The target is a methyltransferase domain-containing protein from Actinomycetota, and the binder is a 63-residue minibinder.

Target sequence: MTHTHPPHPTTQPTEAADFWEARYRDSDRVWSGRPNPLLVREASDLTPGAALDLGCGEGADAVWLAARGWQVTGVDISPTALERAAAHAAEAGVGDRTTWERHELGATFPQGSFDLVNAQFLQSPVPLARERVLRQAADAVVAGGTLLIVMHGGWPSWQSEPPFEADFPTLEGTLAELALPEADWSVETMAAVRKECVSPQGAVGFREDNVWRLRRHRGRDQVRV

Starting binder sequence: SLDELFEEAEKVTESGLDPEMMELGLFYFYRKVSKHPDKEKAREVLRKLQKLFLKWRREYKNQ

A model of the two together, with the target as the first chain:
């Protein structure tokens, strides 16, 4: 019997799982510990319940939510990121309010229904079925719950010429892609929000991030059908 | 070509982006290199891209 060759990986690009796992494994620490500012802004007035954090990474958003009383399910494609997220939750004393699940979004999606579904900066170097994932996110929101989406909205203020092509989904385009029935959903926030950022030379400028806070109605509103 | 894509990536690391936009740059070039028909050379260039952007990030943190 001659030996068998495994499939030669030299002609195949790295899968999303391999990319993200390598990125986390090759860095001693990528975790800032700080939640996204627009999560803090938009979620601070919500009554805690069950939350789903899509693409949770090492857990900054999920830990922040858990510290405020949420029961959080964090999902990510990277086992290393999830391991670190669980450790961060334990260090913060909120491990008992967090659950961590590995999912390659687009291929699998967590089960359950949530009072808040948080989708911050869902991006990938491998094609991501973002439209489908965001629709699945909407379907996971309970009656009376919230879908919160944040995406980058443009280049830094000091950048006079785009150095490469980037897809910055528009406020209106993203809402249209969701195709949420108006009878069942209200738009509570839809805005481009400036965030302060610092250039490599130390100059203070801004970038815009786009935020959607979408409320699912509590049962049938007779006036809307 | 792959060589031209890598040269463009080098220029992007010198363009004055902040870390969040630089990560988008990594994704952009990763996608373009991954689509190249010469998969063996593409794999090599992907490794060089990861090293290039890791080096940039380390230098940024040391500022």
């Amino acid at each position: 019997m001659t030996h068998t060759h495994p499939p030669h990986p030299t002609t195949q690009p790295t899968e999303a799982a391999d990319f993200w796992e390598a990125r986390y494994r090759d860095s001693d620490r990528v975790w800032s510990g700080r939640p996204n500012p627009l999560l803090v802004r938009e979620a601070s007035d919500l009554t805690p319940g069950a939350a789903l954090d899509l693409g949770c990474g090492e857990g900054a958003d999920a830990v922040w939510l858990a510290a405020r009383g949420w029961q959080v399910t964090g999902v990510d494609i990277s086992p290393t990121a999830l391991e670190r997220a669980a450790a961060h939750a334990a260090e913060a004393g909120v491990g008992d309010r967090t659950t961590w699940e590995r999912h390659e979004l687009g291929a699998t999606f967590p089960q359950g229904s949530f009072d808040l579904v948080n989708a911050q900066f869902l991006q990938s170097p491998v094609p991501l079925a973002r439209e489908r994932v965001l629709r699945q996110a909407a379907d996971a929101v309970v009656a009376g719950g919230t879908l919160l989406i944040v995406m980058h909205g443009g280049w830094p203020s000091w950048q006079s010429e785009p150095p490469f092509e980037a897809d910055f989904p528009t406020l209106e385009g993203t809402l249209a892609e969701l195709a949420l029935p108006e009878a069942d959903w209200s738009v509570e926030t839809m805005a481009a929000v400036r965030k302060e950022c610092v250039s490599p030379q130390g100059a203070v400028g801004f970038r815009e991030d786009n935020v959607w806070r979408l409320r699912r109605h509590r049962g049938r509103d007779q006036v809307r059908v | 070509s792959l060589d031209e894509l890598f040269e463009e990536a080098e220029k992007v690391t010198e363009s004055g982006l902040d870390p969040e936009m630089m990560e988008l740059g990594l994704f952009y070039f990763y996608r373009k290199v991954s689509k190249h028909p010469d998969k063996e050379k593409a794999r090599e260039v992907l490794r060089k891209l990861q090293k290039l952007f890791l080096k940039w990030r380390r230098e940024y943190k040391n500022q």

Every structure and every outcome below was computed, and no laboratory affinity measurement supports any of them.

## Design 1: E20Q and Y28R

Introduce E20Q and Y28R into the starting sequence, and what you get is a large predicted decline in binding. The parent sequence was kept unchanged. Both residues sit on the binder's second helix. E20 had packed on the target's H152 and R207 and formed salt bridges with K195 and R207, while Y28 had lain against F164 and E165. Glutamine is neutral, so it could not have kept those salt bridges, which may be part of the loss. The model did not settle on a reliable placement for this variant, however, so its new contacts cannot be read.

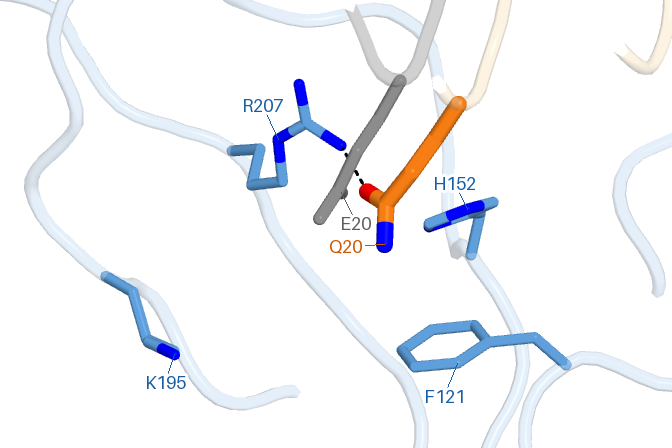
Close-up of E20Q, with the old side chain in gray, the new one in orange, and the target's F121, H152, K195 and R207 in blue. These views use one predicted model apiece and draw its polar contacts as dashes; the text counts only contacts that most of the models share.

## Design 2: G16D and L54R

With G16D and L54R, the predicted affinity of the binder for the target rose, and both mutations were carried forward. Position 16 lies in the loop between the first two helices. Its backbone hydrogen bond to the target's W158 was present with glycine and remained with aspartate. On the third helix, L54 had made no lasting contact, whereas R54 packed on the target's D26 and formed a salt bridge with it. That new pairing of opposite charges is a plausible source of the gain, but the two mutations were not tested apart. Nearby, the binder's L17 also picked up contact with P156.

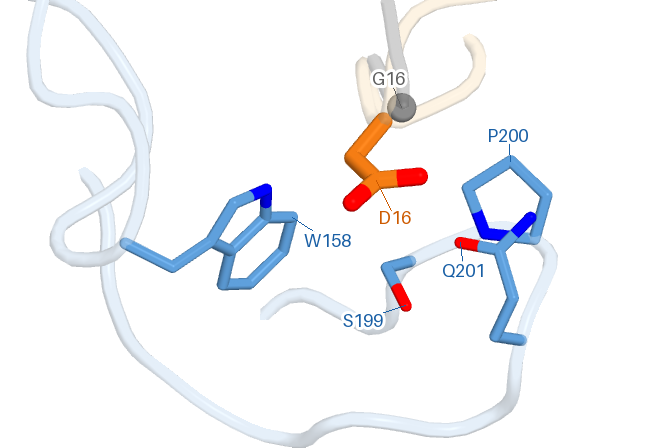
Close-up of G16D in the binder's loop, with the target's W158, S199, P200 and Q201.

## Design 3: D16F and M21V

D16F with M21V was flagged as probably looser than the parent sequence, so neither mutation was kept. In the loop, D16 had held W158 through its backbone. F16 lost that bond and rested on the target's S199 and P200 instead. On the second helix, M21 had reached H152, W155, P156, F168 and R207, but V21 touched only W155 and R207. Valine's shorter side chain probably covers less of this surface. How much each mutation contributed is unknown.

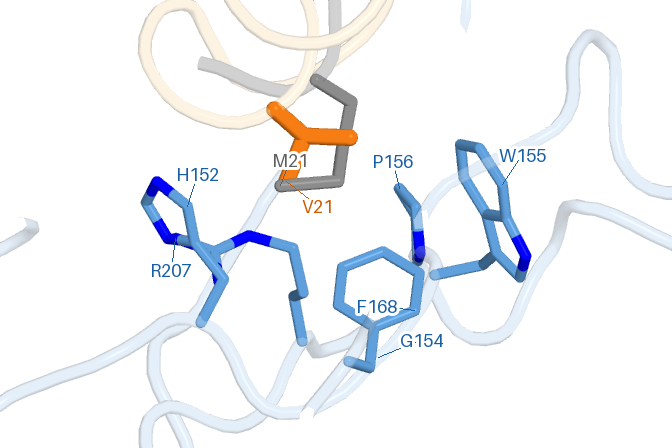
Close-up of M21V, with the target's H152, G154, W155, P156, F168 and R207.

## Design 4: D18P and Q50R

Introduce D18P and Q50R, and what you get is a predicted improvement in binding. Both mutations joined the parent sequence. D18, in the loop, had packed on the target's C197 and R207 and formed a salt bridge with R207. P18 gave up that charge pairing and packed on P156 and W158. On the third helix, Q50 had touched F19, while R50 made only marginal contact with A22 and D26. The neighboring D16 now used its side chain to hydrogen-bond S199 and the backbone of Q201, and the backbone of E14 bonded Q201 too. These added bonds may have outweighed the lost salt bridge, though the pair leaves the credit undivided.

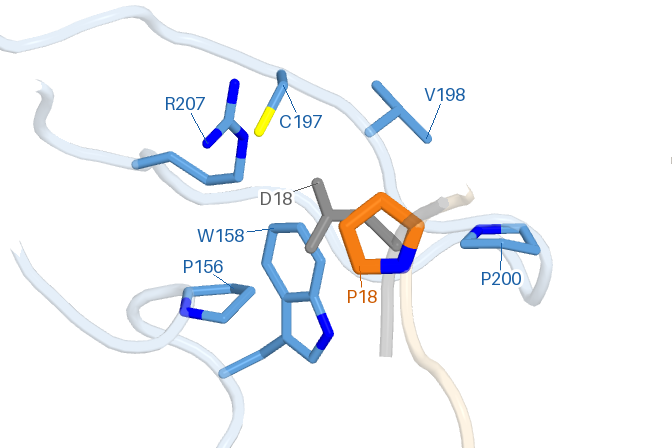
Close-up of D18P, with the target's P156, W158, C197, V198, P200 and R207.

## Design 5: E14W and D16A

With E14W and D16A, the predicted affinity of the binder for the target fell a long way, and the parent sequence stood. E14, near the end of the first helix, had bonded Q201 through its backbone; W14 packed on F164 instead. D16 had bonded W158 through its backbone and S199 and the Q201 backbone through its side chain. A16 kept none of these bonds and merely packed on W158 and P200. Alanine has no polar side-chain group with which to replace them, a likely contributor to the loss.

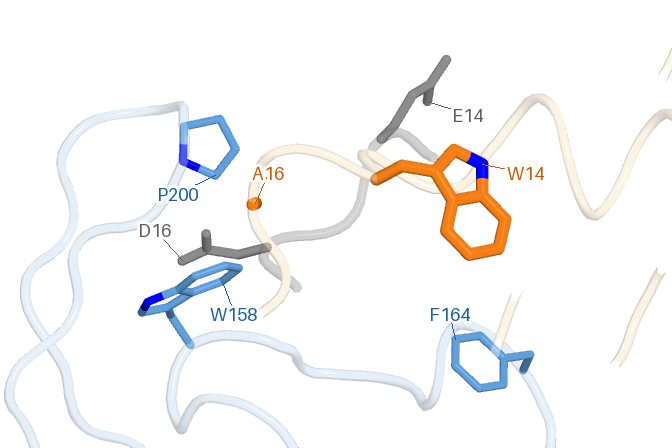
Close-up of D16A and E14W, with the old binder laid onto the new pose and the target's W158, F164 and P200 shown.

## Design 6: D16P and L17V

D16P with L17V was flagged as probably looser than the parent sequence, and the parent was retained. P16 preserved the backbone bond to the target's W158 and packed on W158, Q159 and P200, but the side-chain bonds to S199 and Q201 were gone. Next to it, L17 had packed on W155, Q159 and P163, whereas V17 reached only P163. Less polar bonding at one position and a smaller side chain at the other both fit the result. R50 gained a salt bridge with D26, which evidently did not make up the difference.

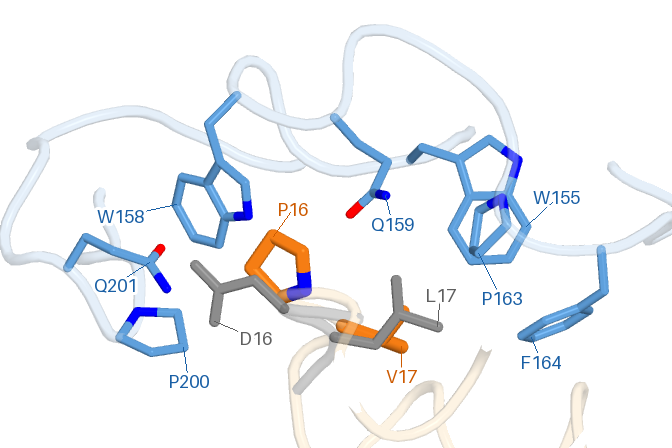
Close-up of D16P and L17V, with the target's W155, W158, Q159, P163, F164, P200 and Q201.

## Design 7: D16G and Y30R

Introduce D16G and Y30R, and what you get is a large predicted decline in binding. Neither mutation was adopted. The whole binder shifted on the target, so the changes cannot be read one residue at a time. G16 made a backbone bond to R207 in place of D16's bonds to W158, S199 and Q201. Y30, on the second helix, had packed on the target's E15, F19 and P125, but R30 kept only F19. Losing an aromatic ring here and a polar side chain in the loop could both have weakened the old placement.

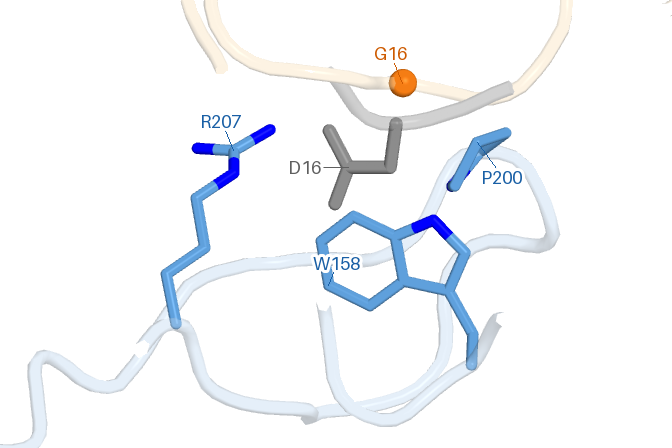
Close-up of D16G, with the old binder laid onto the new pose and the target's W158, P200 and R207 shown.

## Design 8: E20T and R31H

With E20T and R31H, the predicted affinity of the binder for the target fell sharply, and the parent sequence remained in place. E20 had packed on the target's H152 and R207 and paired its charge with R207. T20 kept a hydrogen bond to H152 but, being neutral, could not form the salt bridge, which is a reasonable partial explanation. Farther along the second helix, R31 had packed on P125, and H31 moved to P127. The backbone bond from E14 to Q201 also disappeared.

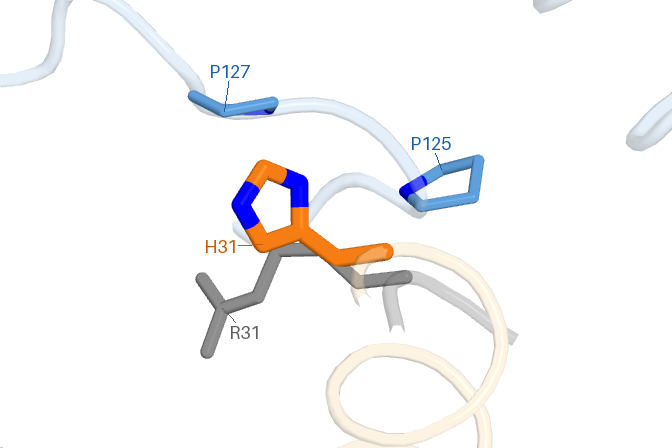
Close-up of R31H, with the target's P125 and P127.

## Design 9: D16S and P18R

D16S with P18R was flagged as probably much looser than the parent sequence, which went forward unaltered. Both mutations fall in the loop, where D16 had bonded W158, S199 and Q201 and P18 had packed on the target's P156 and W158. The model gave no dependable placement for the variant, so it is not known what S16 and R18 would touch. One possible factor is that R18 brings a positive charge to a neighborhood that already contains the target's K195 and R207.

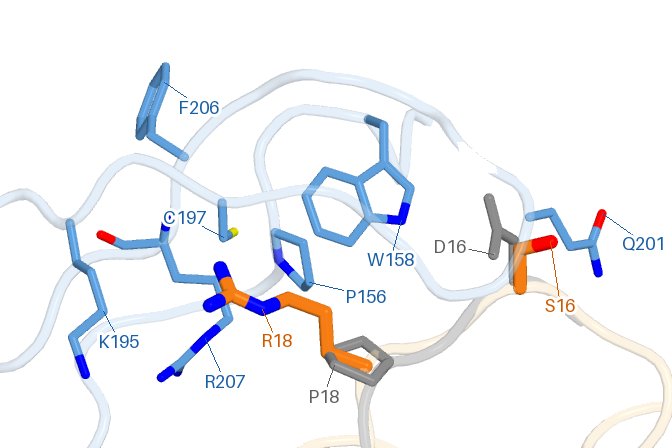
Close-up of D16S and P18R, with the variant laid onto the earlier design's pose and the target's P156, W158, K195, C197, Q201, F206 and R207 shown.

## Design 10: L17T and E23W

Introduce L17T and E23W, and what you get is a steep predicted decline in binding. The parent sequence was kept. L17 had packed on the target's W155, Q159 and P163, while T17 offered only a hydrogen bond to Q159. On the second helix, E23 had packed on R23 of the target and formed a salt bridge with it; W23 found no lasting contact. The loss of greasy contact at one site and of a charge pair at the other fits the fall, though their shares cannot be separated. D16's side-chain bonds to S199 and Q201 vanished as well.

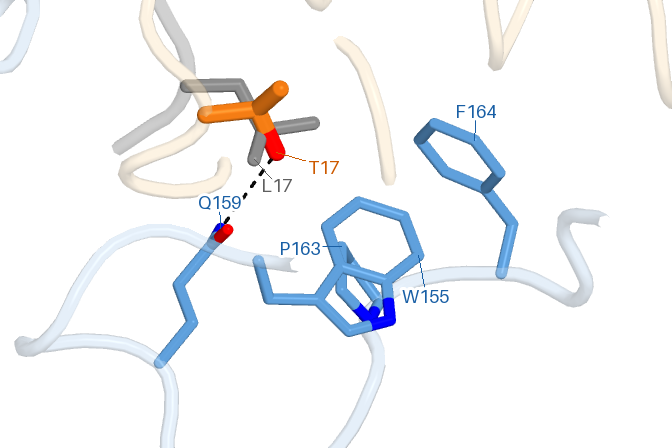
Close-up of L17T, with the target's W155, Q159, P163 and F164.

## Design 11: L17I and L24S

With L17I and L24S, the predicted affinity of the binder for the target dropped heavily, and neither mutation was taken up. I17 retained Q159 and P163 but lost W155. On the second helix, L24 had packed on the target's F164 and F168, while S24 only grazed F164. Serine is small and polar, so it probably suits this aromatic patch poorly. E20 also left H152 and R207 for W31, which may have added to the loss.

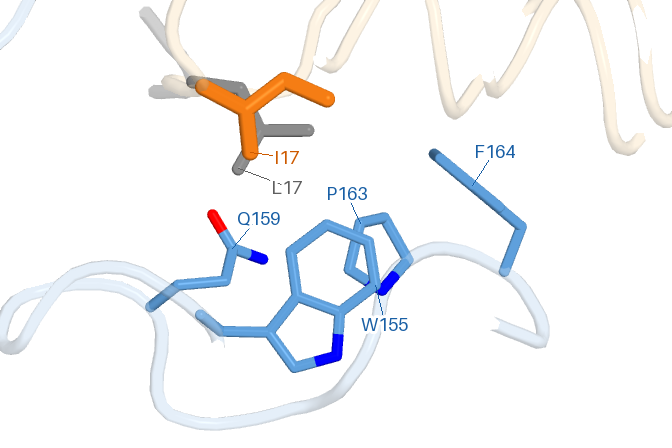
Close-up of L17I, with the target's W155, Q159, P163 and F164.

## Design 12: V12P and R58M

V12P with R58M was flagged as probably far looser than the parent sequence, so the parent continued. The direct contacts at these positions do not explain it. P12 packed on the target's P163 and F164 just as V12 had, and position 58, on the third helix, touched nothing before or after. Proline often disrupts helices, and V12 lies in the first one, so a disturbed helix is a possible cause. Farther along, the backbone bond from E14 to Q201 was lost.

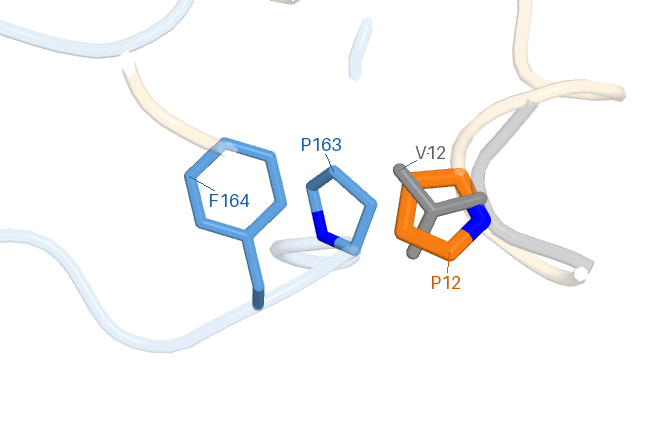
Close-up of V12P, with the target's P163 and F164.

## Design 13: F27I and Y28H

Introduce F27I and Y28H, and what you get is no predicted shift in binding. With nothing gained, the parent sequence was left as it was. F27 had packed on the target's F19, W20, Q123, S124 and P125, and I27 kept all but S124. H28 stayed on F164 and E165, as Y28 had, and its side chain added a hydrogen bond to the backbone of E165. Isoleucine is still greasy and histidine still has a flat ring, which may be why the exchange cost so little.

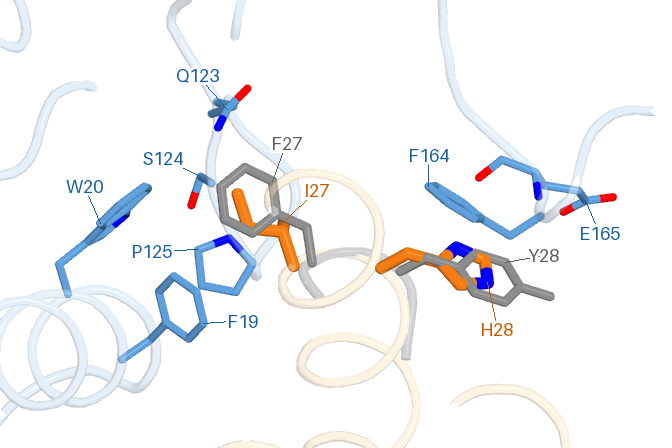
Close-up of F27I and Y28H, with the target's F19, W20, Q123, S124, P125, F164 and E165.

## Design 14: E14F and F27D

With E14F and F27D, the predicted affinity of the binder for the target fell, and the parent sequence was retained. F14 lost the backbone bond to Q201 and hardly met that residue. D27 kept only W20 from F27's broad set of contacts, although it gained a salt bridge with the target's R23. A small charged side chain is probably a poor replacement for a greasy one here, and the new salt bridge did not rescue the pair.

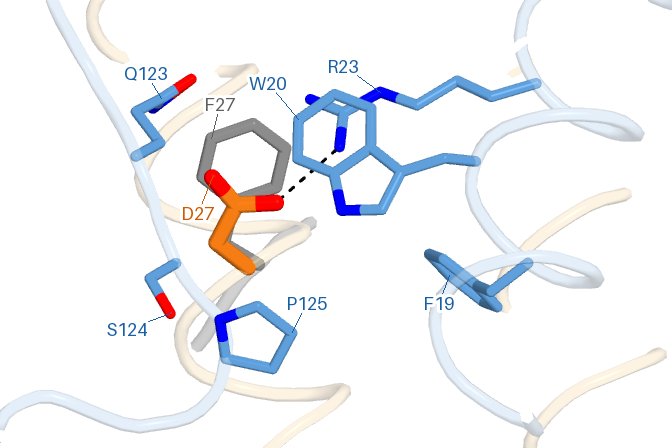
Close-up of F27D, with the target's F19, W20, R23, Q123, S124 and P125.

## Design 15: F27I and R43K

F27I with R43K was flagged as probably indistinguishable from the parent sequence, which was therefore not replaced. I27 again held F19, W20, Q123 and P125 of the target. Position 43, on the third helix, made no lasting contact as arginine or as lysine, and both carry a positive charge. The backbone bond from E14 to Q201 was absent here without a predicted penalty, so its loss alone probably does not account for the earlier declines.

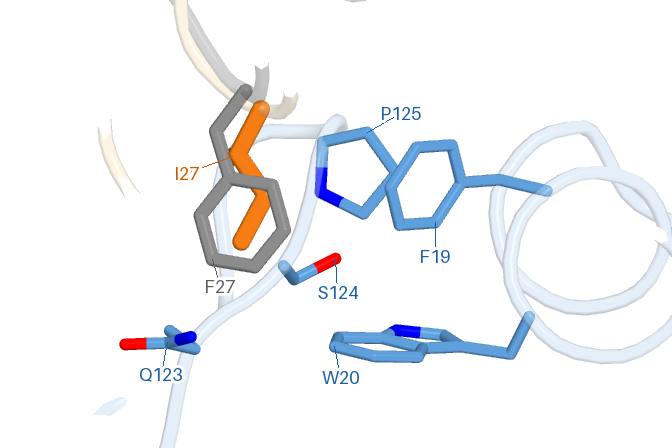
Close-up of F27I in the design that also carried R43K, with the target's F19, W20, Q123, S124 and P125.

## Design 16: L26Q and R57Q

Introduce L26Q and R57Q, and what you get is no predicted shift in binding. The parent sequence stayed. On the second helix, L26 had packed on the target's F19; Q26 did the same and added a hydrogen bond to R23. On the third helix, R57 had packed on R23 despite their like charges, while Q57 made no lasting contact. Easing that repulsion may simply have offset the contact given up.

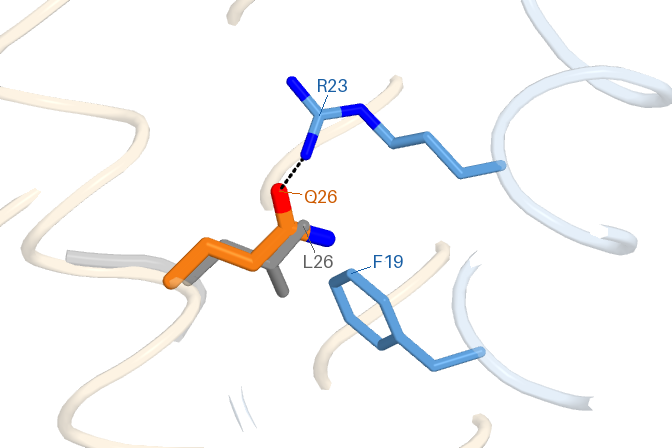
Close-up of L26Q, with the target's F19 and R23.

## Design 17: L24M and R50F

With L24M and R50F, the predicted affinity of the binder for the target rose, and both mutations were accepted. M24 packed on the target's F164 and F168, exactly as L24 had. The larger change was on the third helix, where R50 had made only marginal contact with A22 and D26, while F50 packed on F19, A22, R23 and D26. A large aromatic side chain probably fills this site better, although the pair was not separated. E20 lost its packing on H152 and R207, yet the prediction still improved.

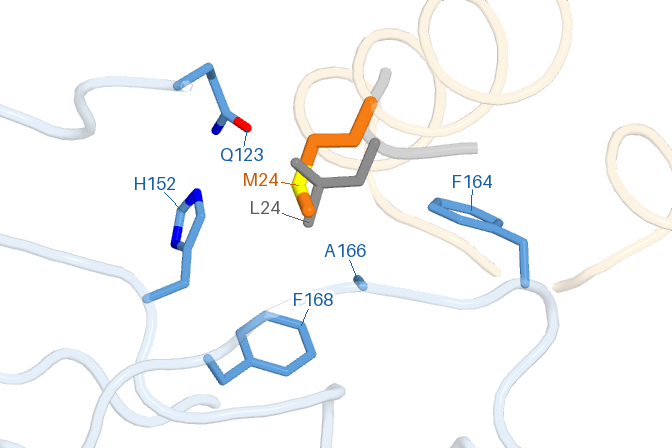
Close-up of L24M, with the target's Q123, H152, F164, A166 and F168.

## The final sequence

The last design was the best overall. It differs from the starting sequence by G16D, D18P, L24M, Q50F and L54R, and it is predicted to bind far more tightly.

Final binder sequence: SLDELFEEAEKVTESDLPPEMMEMGLFYFYRKVSKHPDKEKAREVLRKLFKLFRKWRREYKNQ

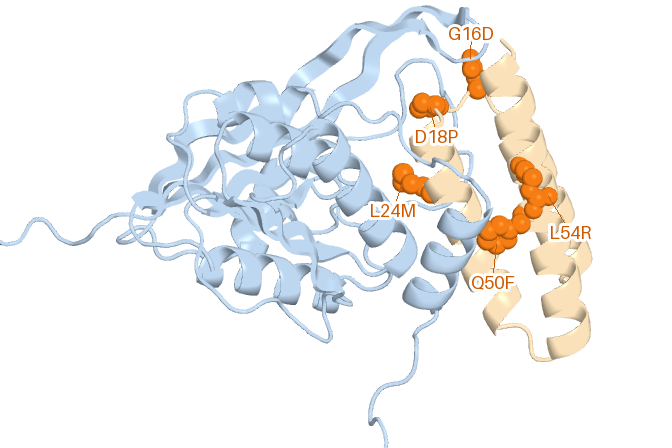
The whole final complex, with the target in pale blue, the binder in pale orange, and the side chains that differ from the start as orange spheres.

## What this target wants from a binder

The predictions favor a loop that combines polar bonds with close packing. Aspartate at position 16 suits the target's W158, S199 and Q201: phenylalanine, alanine, proline, glycine and serine all fared worse there, though each arrived with a second mutation. Proline at 18 belonged to an improving pair. Leucine at 17 packs on W155, Q159 and P163, and valine, threonine and isoleucine each appeared in a weaker design.

On the second helix, the predictions favor greasy side chains facing the target's aromatic residues. Position 24 accepts leucine or methionine against F164 and F168, while serine came with a large loss. Position 27 tolerates phenylalanine or isoleucine near F19, but aspartate accompanied a decline. M21 is best kept long, as far as one paired test can show. Position 28 seems to accept tyrosine or histidine, and position 26 leucine or glutamine.

Charge matters where the target offers a partner. Glutamate at 20 faces R207 and glutamate at 23 faces R23, and the designs that replaced either one fell sharply. On the third helix, arginine at 54 pairs with D26, and phenylalanine at 50 covers F19, A22, R23 and D26. R57 looks less critical, since glutamine there, alongside L26Q, brought no predicted change.

The things to avoid are neutral replacements at 20 and 23, small or polar ones at 17 and 24, and proline at 12 within the first helix. Because the mutations were made in pairs, these are best treated as well-founded starting guesses, to be tested one at a time.